Side-chain changes in a minibinder against a bacterial BRCT domain

A surface made of glycine, small polar residues and flexible charged side chains offers a binder little hydrophobic area to bury, and each polar group it covers must give up water for a new partner. Such is the chosen site on this bacterial BRCT domain-containing protein, where loops rich in serine and glycine lie beside lysines and an arginine. All structures and effects on binding described here are computed, with none measured in an experiment.

The target sequence is MKDSYLVSDIFDNLSFVFTGSLEKLKRNDAKNIVELNGGRVSSSVSKNTSFLVAGSSAGSKLKKAQELGVKVITEFDFLKMIENE

The starting binder, a helical protein of 93 residues, is SRIKSFKELVERKDYINKLFYYALEQASGKDRKKAEREFESIDFVFENLFDAYDAKGYISKKESRRAQNALEESLKFLKKFLKEQEKKKKKNN

Computed backbone of the complex, before any changes:
Amino acid sequence: MKDSYLVSDIFDNLSFVFTGSLEKLKRNDAKNIVELNGGRVSSSVSKNTSFLVAGSSAGSKLKKAQELGVKVITEFDFLKMIENE
Amino acid sequence: SRIKSFKELVERKDYINKLFYYALEQASGKDRKKAEREFESIDFVFENLFDAYDAKGYISKKESRRAQNALEESLKFLKKFLKEQEKKKKKNN
Repeated sequence: MKDSYLVSDIFDNLSFVFTGSLEKLKRNDAKNIVELNGGRVSSSVSKNTSFLVAGSSAGSKLKKAQELGVKVITEFDFLKMIENE
Repeated sequence: SRIKSFKELVERKDYINKLFYYALEQASGKDRKKAEREFESIDFVFENLFDAYDAKGYISKKESRRAQNALEESLKFLKKFLKEQEKKKKKNN
């Protein structure tokens, strides 16, 4: 199923939340990149969230991620994850 | 009221975020939960604004006015909230 339509599996079993304004990617494009590489994107942060990708003006979701111990990364960090593959 | 650009709204949201972070540091219990709910409320408005801007490269007058109103309501809340937290801090010495 997933293997037939994926570019790669670098995000397999990983979940992402995007929040704030992104500088280089459109938010929908960022979602597509995660999904094409085996990951999932959610609109809300939970303890099971792997990464919160925080753009500028990120607000309450960033605070919640910090409180839940969810790893917070920048858009630059996210792009580096893709670039190294 | 005057229509504000996406850039102006984002800059004002940054300021509001800093005020909310500070408000959350000052409060506990029910007060903290009240501030958290207000933060989520304006954040919901701005997440929708970001999606609209991403989709079409601009925001409408209605979208701008809605975001501006949310910013004004958050400022009103924060001014009152922080004043109340200051009074509690002085009482507790």

The binder's first helix runs along target Ser57, Ala58 and Lys63, while its second reaches from Glu67, past Gly59 and Ser60, to Thr19, Gly20, Ser21, Lys26 and Arg27. Each mutant is compared with the template, the best design up to that point.

Changing binder Phe6 to Tyr and Asn17 to Asp is expected to enhance affinity greatly. Both lie in the first helix. Tyr6 gains a hydrogen bond to target Ser21. Asn17 bonded to the backbone of target Ser57 and Ala58, whereas Asp17 rests against Ser57 and bonds to the backbone of Ala58 and Gly59. A carboxylate plausibly suits the amide NH groups of this loop, though the two changes share the credit. This mutant becomes the template.

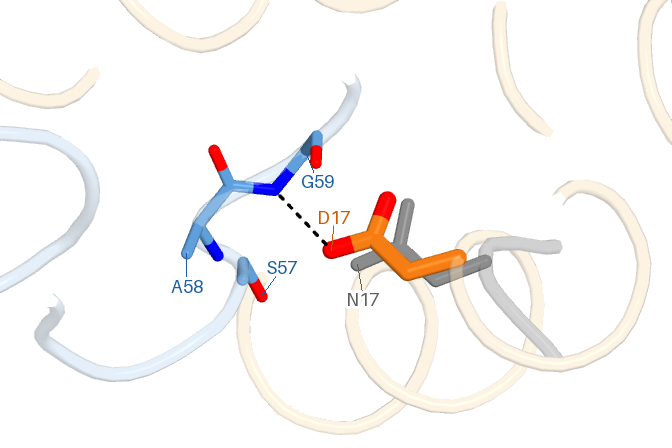
Binder Asn17 to Asp beside target Ser57, Ala58 and Gly59, with the old side chain gray, the new one orange and target residues blue. Only one of the repeated predictions is pictured each time, with dashes for its possible hydrogen bonds; the text follows the consensus of the predictions, so the two can differ.

With Lys13 to Ser and Tyr21 to Ile, the binder comes out far behind in the prediction. Ser13 trades packing on target Ser57 for a hydrogen bond. Ile21, however, keeps neither the tyrosine's bond to the Gly59 backbone nor its packing on Gly59, Leu62 and Lys63, probably because it is shorter and has no hydroxyl. Backbone bonds to target Ser57 and Ser60 also disappear elsewhere.

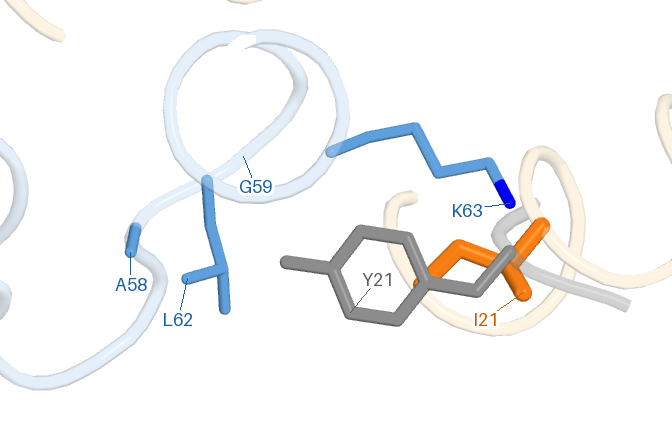
Tyr21 to Ile, with target Ala58, Gly59, Leu62 and Lys63.

The mutant carrying Glu47 to Tyr, Lys62 to Arg and Ser64 to Ala is a much poorer predicted binder. It cannot be placed reliably on the target, so only the old contacts offer clues. Binder positions 62 and 64, in the third helix, had no lasting contacts. Glu47, in the second, hydrogen-bonded to target Thr19 and the Gly20 backbone and formed a salt bridge with Arg27, a role that a bulky, neutral ring seems unable to fill.

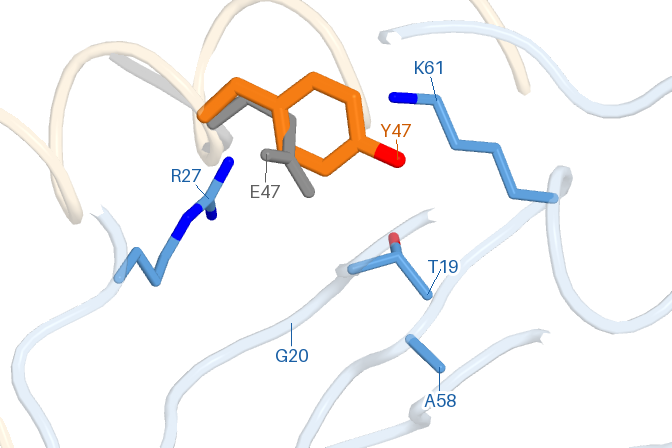
Glu47 to Tyr, overlaid on the template's pose, with target Thr19, Gly20, Arg27 and Lys61.

Glu25 to Asp, Ser28 to Lys and Lys83 to Pro together come out ahead in the prediction. Glu25, in the first helix, only grazed target Lys63, but Asp25 forms a salt bridge with it, perhaps because the shorter chain holds its charge in a better place. Binder Glu36 also no longer lies close to the like charge of target Glu67. Lys28, in a loop, and Pro83, in the third helix, make no lasting contact, and their share is unknown. All three changes enter the template.

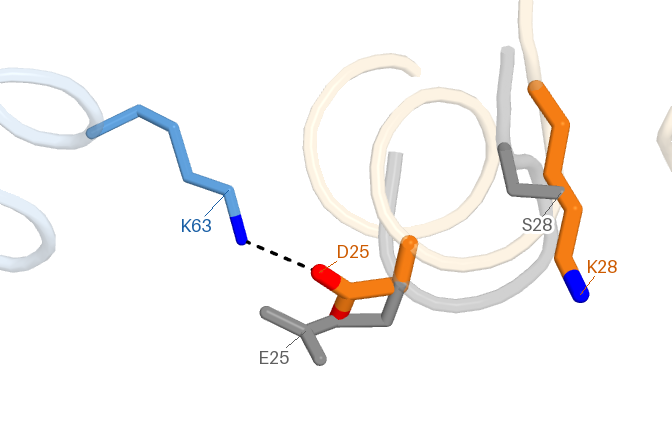
Glu25 to Asp and Ser28 to Lys, with target Lys63.

Combining Asp17 to Asn, Asp43 to Glu and Phe50 to Tyr is expected to reduce affinity sharply, and no dependable complex emerges. In the second helix, Asp43 bonded to both the side chain and backbone of target Ser60, and Phe50 lay against Gly20, Ser21 and Arg27. An extra methylene or hydroxyl may crowd these close fits, while Asn17 removes a charge from beside the target's loop.

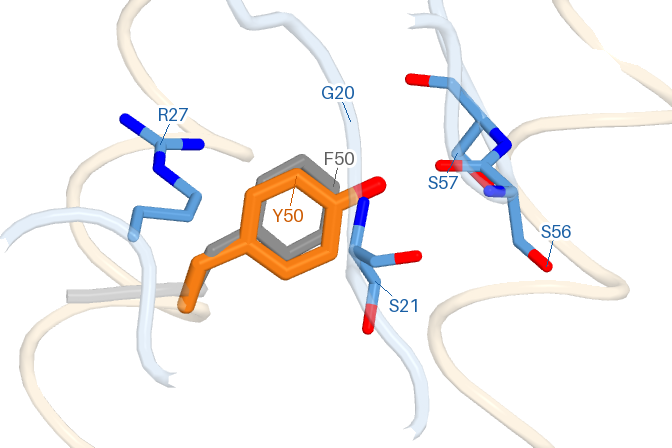
Phe50 to Tyr, overlaid on the template's pose, with target Gly20, Ser21, Arg27 and Ser57.

Lys13 to Arg, Asp43 to Glu and Glu47 to Gln also give a far poorer predicted binder. Its placement is uncertain, although each change looks conservative. Arg13 enlarges a residue resting on target Ser57, Glu43 may overreach Ser60, and Gln47 lacks the charge to pair with Arg27.

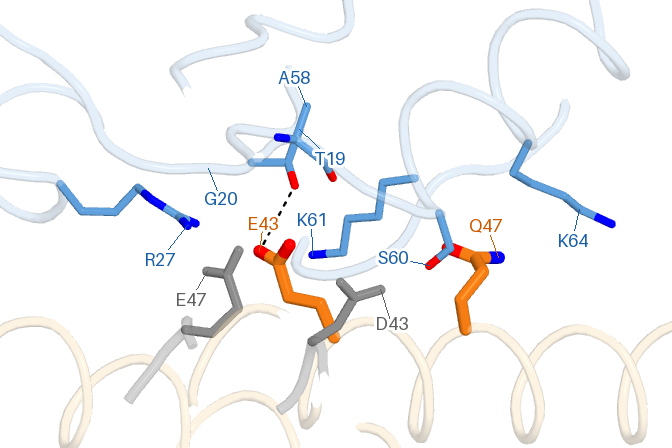
Asp43 to Glu and Glu47 to Gln, with target Thr19, Gly20, Arg27, Ser60 and Lys61.

A large drop in affinity is predicted for Asp17 to Leu, Phe50 to Pro and Asp54 to Arg. The model finds no convincing arrangement. Leucine's side chain cannot hydrogen-bond to the target backbone, and proline may distort the second helix. Asp54 touched target Lys26 and bonded to the Arg27 backbone, so an arginine there would face two positive residues.

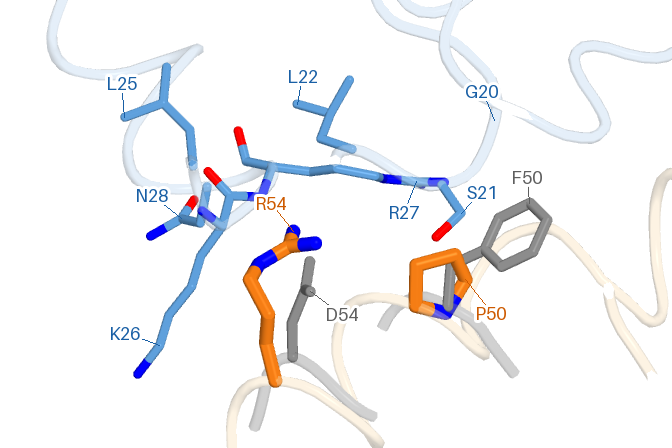
Phe50 to Pro and Asp54 to Arg, overlaid on the template's pose, with target Gly20, Ser21, Lys26 and Arg27.

The mutant with Asp17 to Glu, Leu24 to Phe and Glu47 to Leu falls far behind in the prediction. It too lacks a reliable binding mode. Glu17 retains the charge but may carry it beyond target Ala58 and Gly59, Phe24 adds bulk where leucine lay on Lys63, and Leu47 offers nothing polar to Thr19, Gly20 or Arg27.

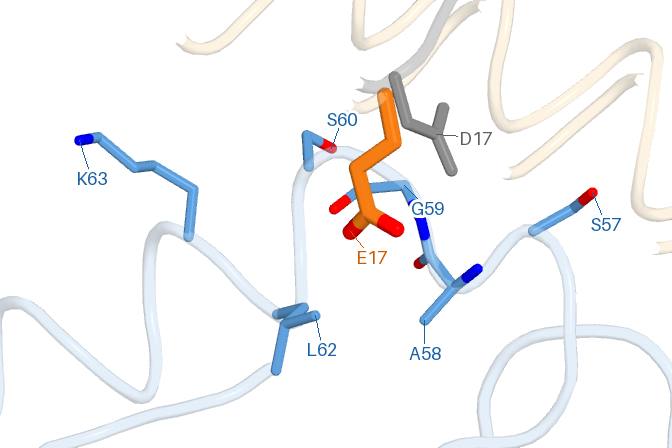
Asp17 to Glu, overlaid on the template's pose, with target Ser57, Ala58, Gly59 and Ser60.

Tyr6 to Phe, Glu40 to Lys and Lys62 to Arg yield a better predicted binder. The contacts do not explain why. Phe6 gives up the hydrogen bond to target Ser21, position 40 only brushes Ser60 with either residue, and binder Arg62 stays clear of the target. The Tyr6 hydroxyl thus appears dispensable, which suggests that Asp17 mattered more in the first mutant. These changes are carried into the template.

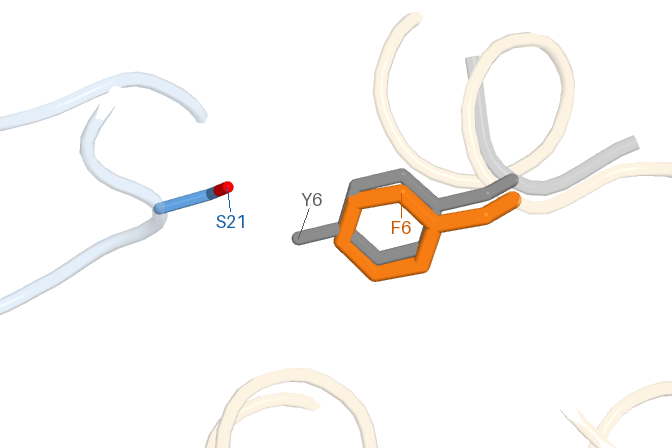
Tyr6 to Phe, with target Ser21.

Asp43 to Asn, Phe50 to Trp and Asp54 to Ser are expected to reduce affinity severely. No trustworthy complex is obtained. The mutant removes negative charge from beside target Ser60 and from beside Lys26 and Arg27. Tryptophan may also be too large for the space where Phe50 now touches Gly20, Ser21, Arg27 and Ser57.

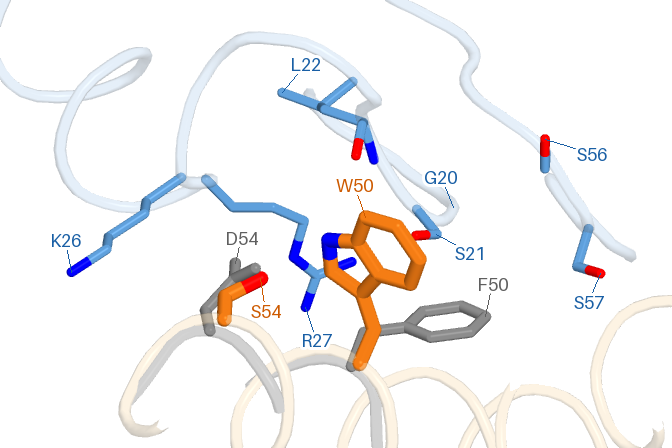
Phe50 to Trp and Asp54 to Ser, overlaid on the template's pose, with target Gly20, Ser21, Lys26, Arg27 and Ser57.

With Phe6 to Asn, Asp17 to Glu and Arg32 to Gln, the design is a far poorer predicted binder. Its position on the target is unresolved. Phe6 scarcely met target Ser21, so likelier causes are the longer acid at 17 and the removal of Arg32, which formed a salt bridge from the second helix to target Glu67.

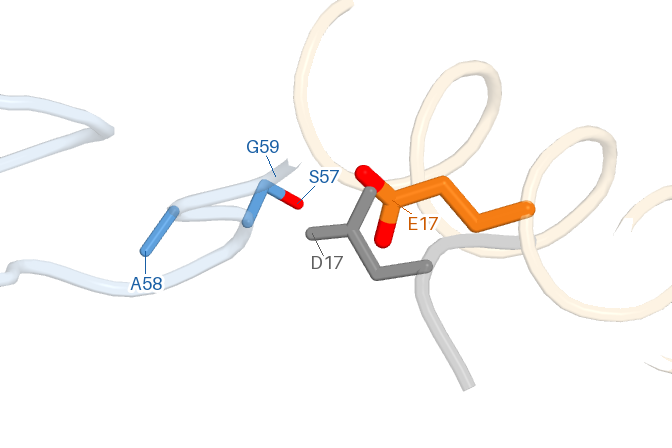
Asp17 to Glu, with target Ser57, Ala58 and Gly59.

Phe6 to Trp, Leu24 to Val and Phe50 to His put the mutant far behind in the prediction. Trp6 remains marginal, and the shorter Val24 no longer reaches target Lys63. His50 gains hydrogen bonds to Arg27 and the Gly20 backbone but loses Ser57. Meanwhile binder Glu47 loses its own bond to Gly20, and Val10 and Asp14 each lose a bond to Ser57. The new polar contacts seem to come at the expense of existing ones.

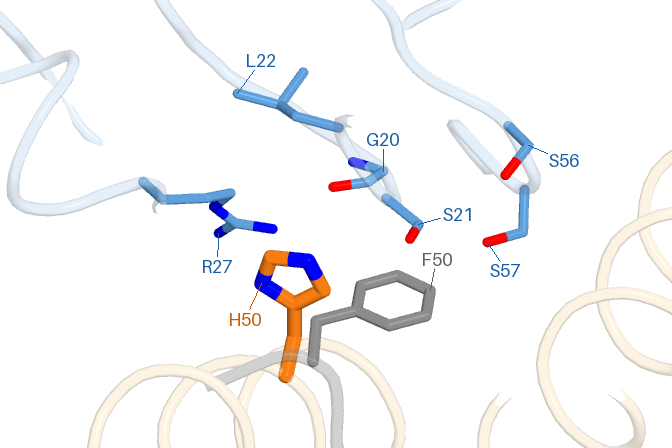
Phe50 to His, with target Gly20, Ser21, Arg27 and Ser57.

Affinity is expected to fall steeply with Phe6 to Leu, Phe39 to Tyr and Asp43 to Leu. The binder cannot be docked with confidence. Leu43 has no side-chain group to bond with target Ser60, and Tyr39 adds a hydroxyl to the ring that covered Gly59 and Ser60, so both changes may disturb the same small patch.

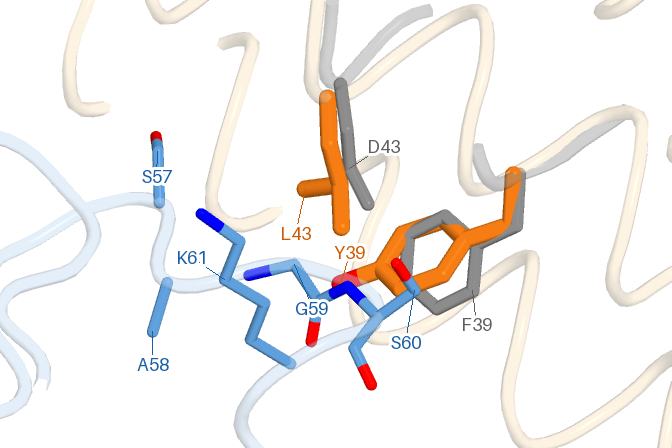
Asp43 to Leu and Phe39 to Tyr, overlaid on the template's pose, with target Ala58, Gly59, Ser60 and Lys61.

Arg32 to Val with Phe50 to Leu makes a much poorer predicted binder. Val32 forfeits the salt bridge to target Glu67. Leu50 still lies on Gly20, Ser21 and Arg27 but misses Ser57, suggesting that it spans the two loops less well than a phenyl ring. Binder Tyr21 also stops packing on Gly59.

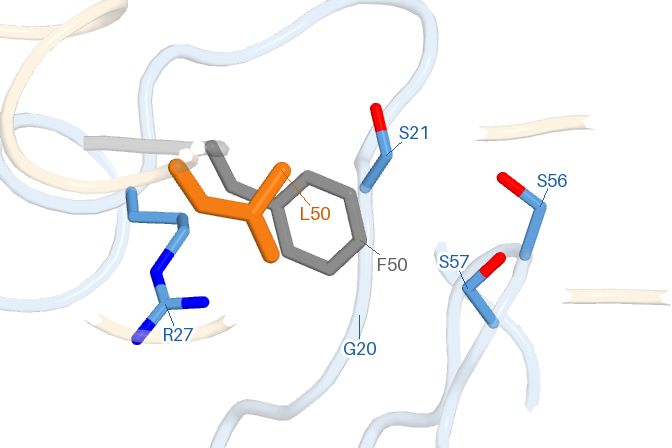
Phe50 to Leu, with target Gly20, Ser21, Arg27 and Ser57.

The changes Asp25 to Leu, Glu47 to Asp and Asp51 to Glu are expected to reduce affinity greatly. Leu25 loses the salt bridge to target Lys63, and Glu51 loses the one Asp51 made to Arg27. Asp47 pairs with Arg27 and Lys61 but no longer bonds to Thr19 or Gly20. Both altered acids keep their charge, so their reach appears to matter as well.

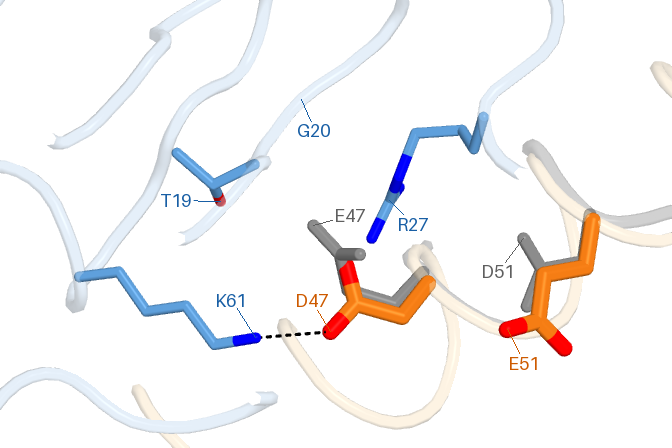
Glu47 to Asp and Asp51 to Glu, with target Thr19, Gly20, Arg27 and Lys61.

Asp17 to Glu, Phe39 to Ala and Glu47 to Leu come out far behind in the prediction. No credible complex forms in the model. Alanine would leave target Gly59 and Ser60 without their aromatic cover, and the other two changes again alter acids that bonded to the target backbone.

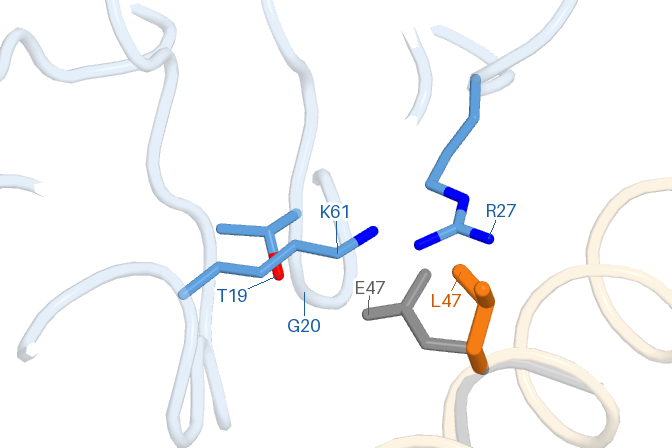
Glu47 to Leu, overlaid on the template's pose, with target Thr19, Gly20, Arg27 and Lys61.

A mutant bearing Phe39 to Asn and Glu47 to Tyr is a far poorer predicted binder. Its placement is again unreliable. Asn39 probably covers target Gly59 and Ser60 less well than a flat ring, and Tyr47 removes the carboxylate that linked Thr19, Gly20 and Arg27.

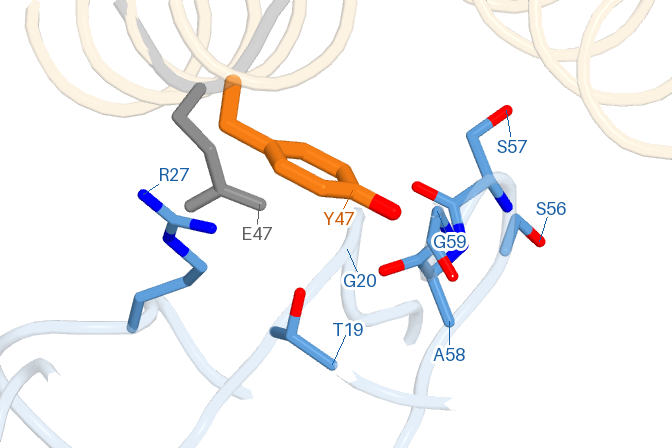
Glu47 to Tyr, overlaid on the template's pose, with target Thr19, Gly20 and Arg27.

The best design is therefore the template holding Asn17 to Asp, Glu25 to Asp, Ser28 to Lys, Glu40 to Lys, Lys62 to Arg and Lys83 to Pro, with Phe6 restored. It is a far better predicted binder than the start, and its interface is modelled with confidence.

Its sequence is SRIKSFKELVERKDYIDKLFYYALDQAKGKDRKKAEREFKSIDFVFENLFDAYDAKGYISKRESRRAQNALEESLKFLKKFLPEQEKKKKKNN

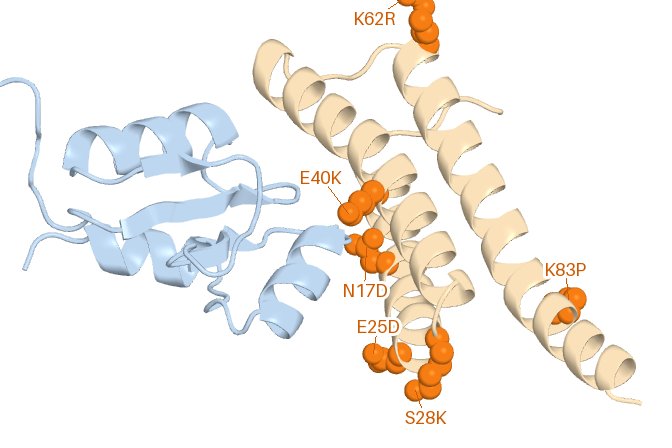
The final complex, with the target pale blue, the binder pale orange and side chains that differ from the start as orange spheres.

Since every mutant combines changes, preferences at single positions remain inferences. The predictions favor acids of particular lengths: binder Asp17 at the backbone of target Ala58 and Gly59, Asp43 at Ser60, and Glu47 across Thr19, Gly20 and Arg27. Around these they favor complementary charge, with binder Asp25 at target Lys63, Asp51 and Asp54 near Arg27 and Lys26, and Arg32 at Glu67. Binder Tyr21, Phe39 and Phe50 supply flat rings over the glycine-containing loops, Leu24 rests on target Lys63, and Lys13 and Asp14 hold Ser57. The predictions disfavor neutralizing the central acids, shifting their length by even one methylene, resizing the rings, or adding a hydrogen bond at the cost of established contacts.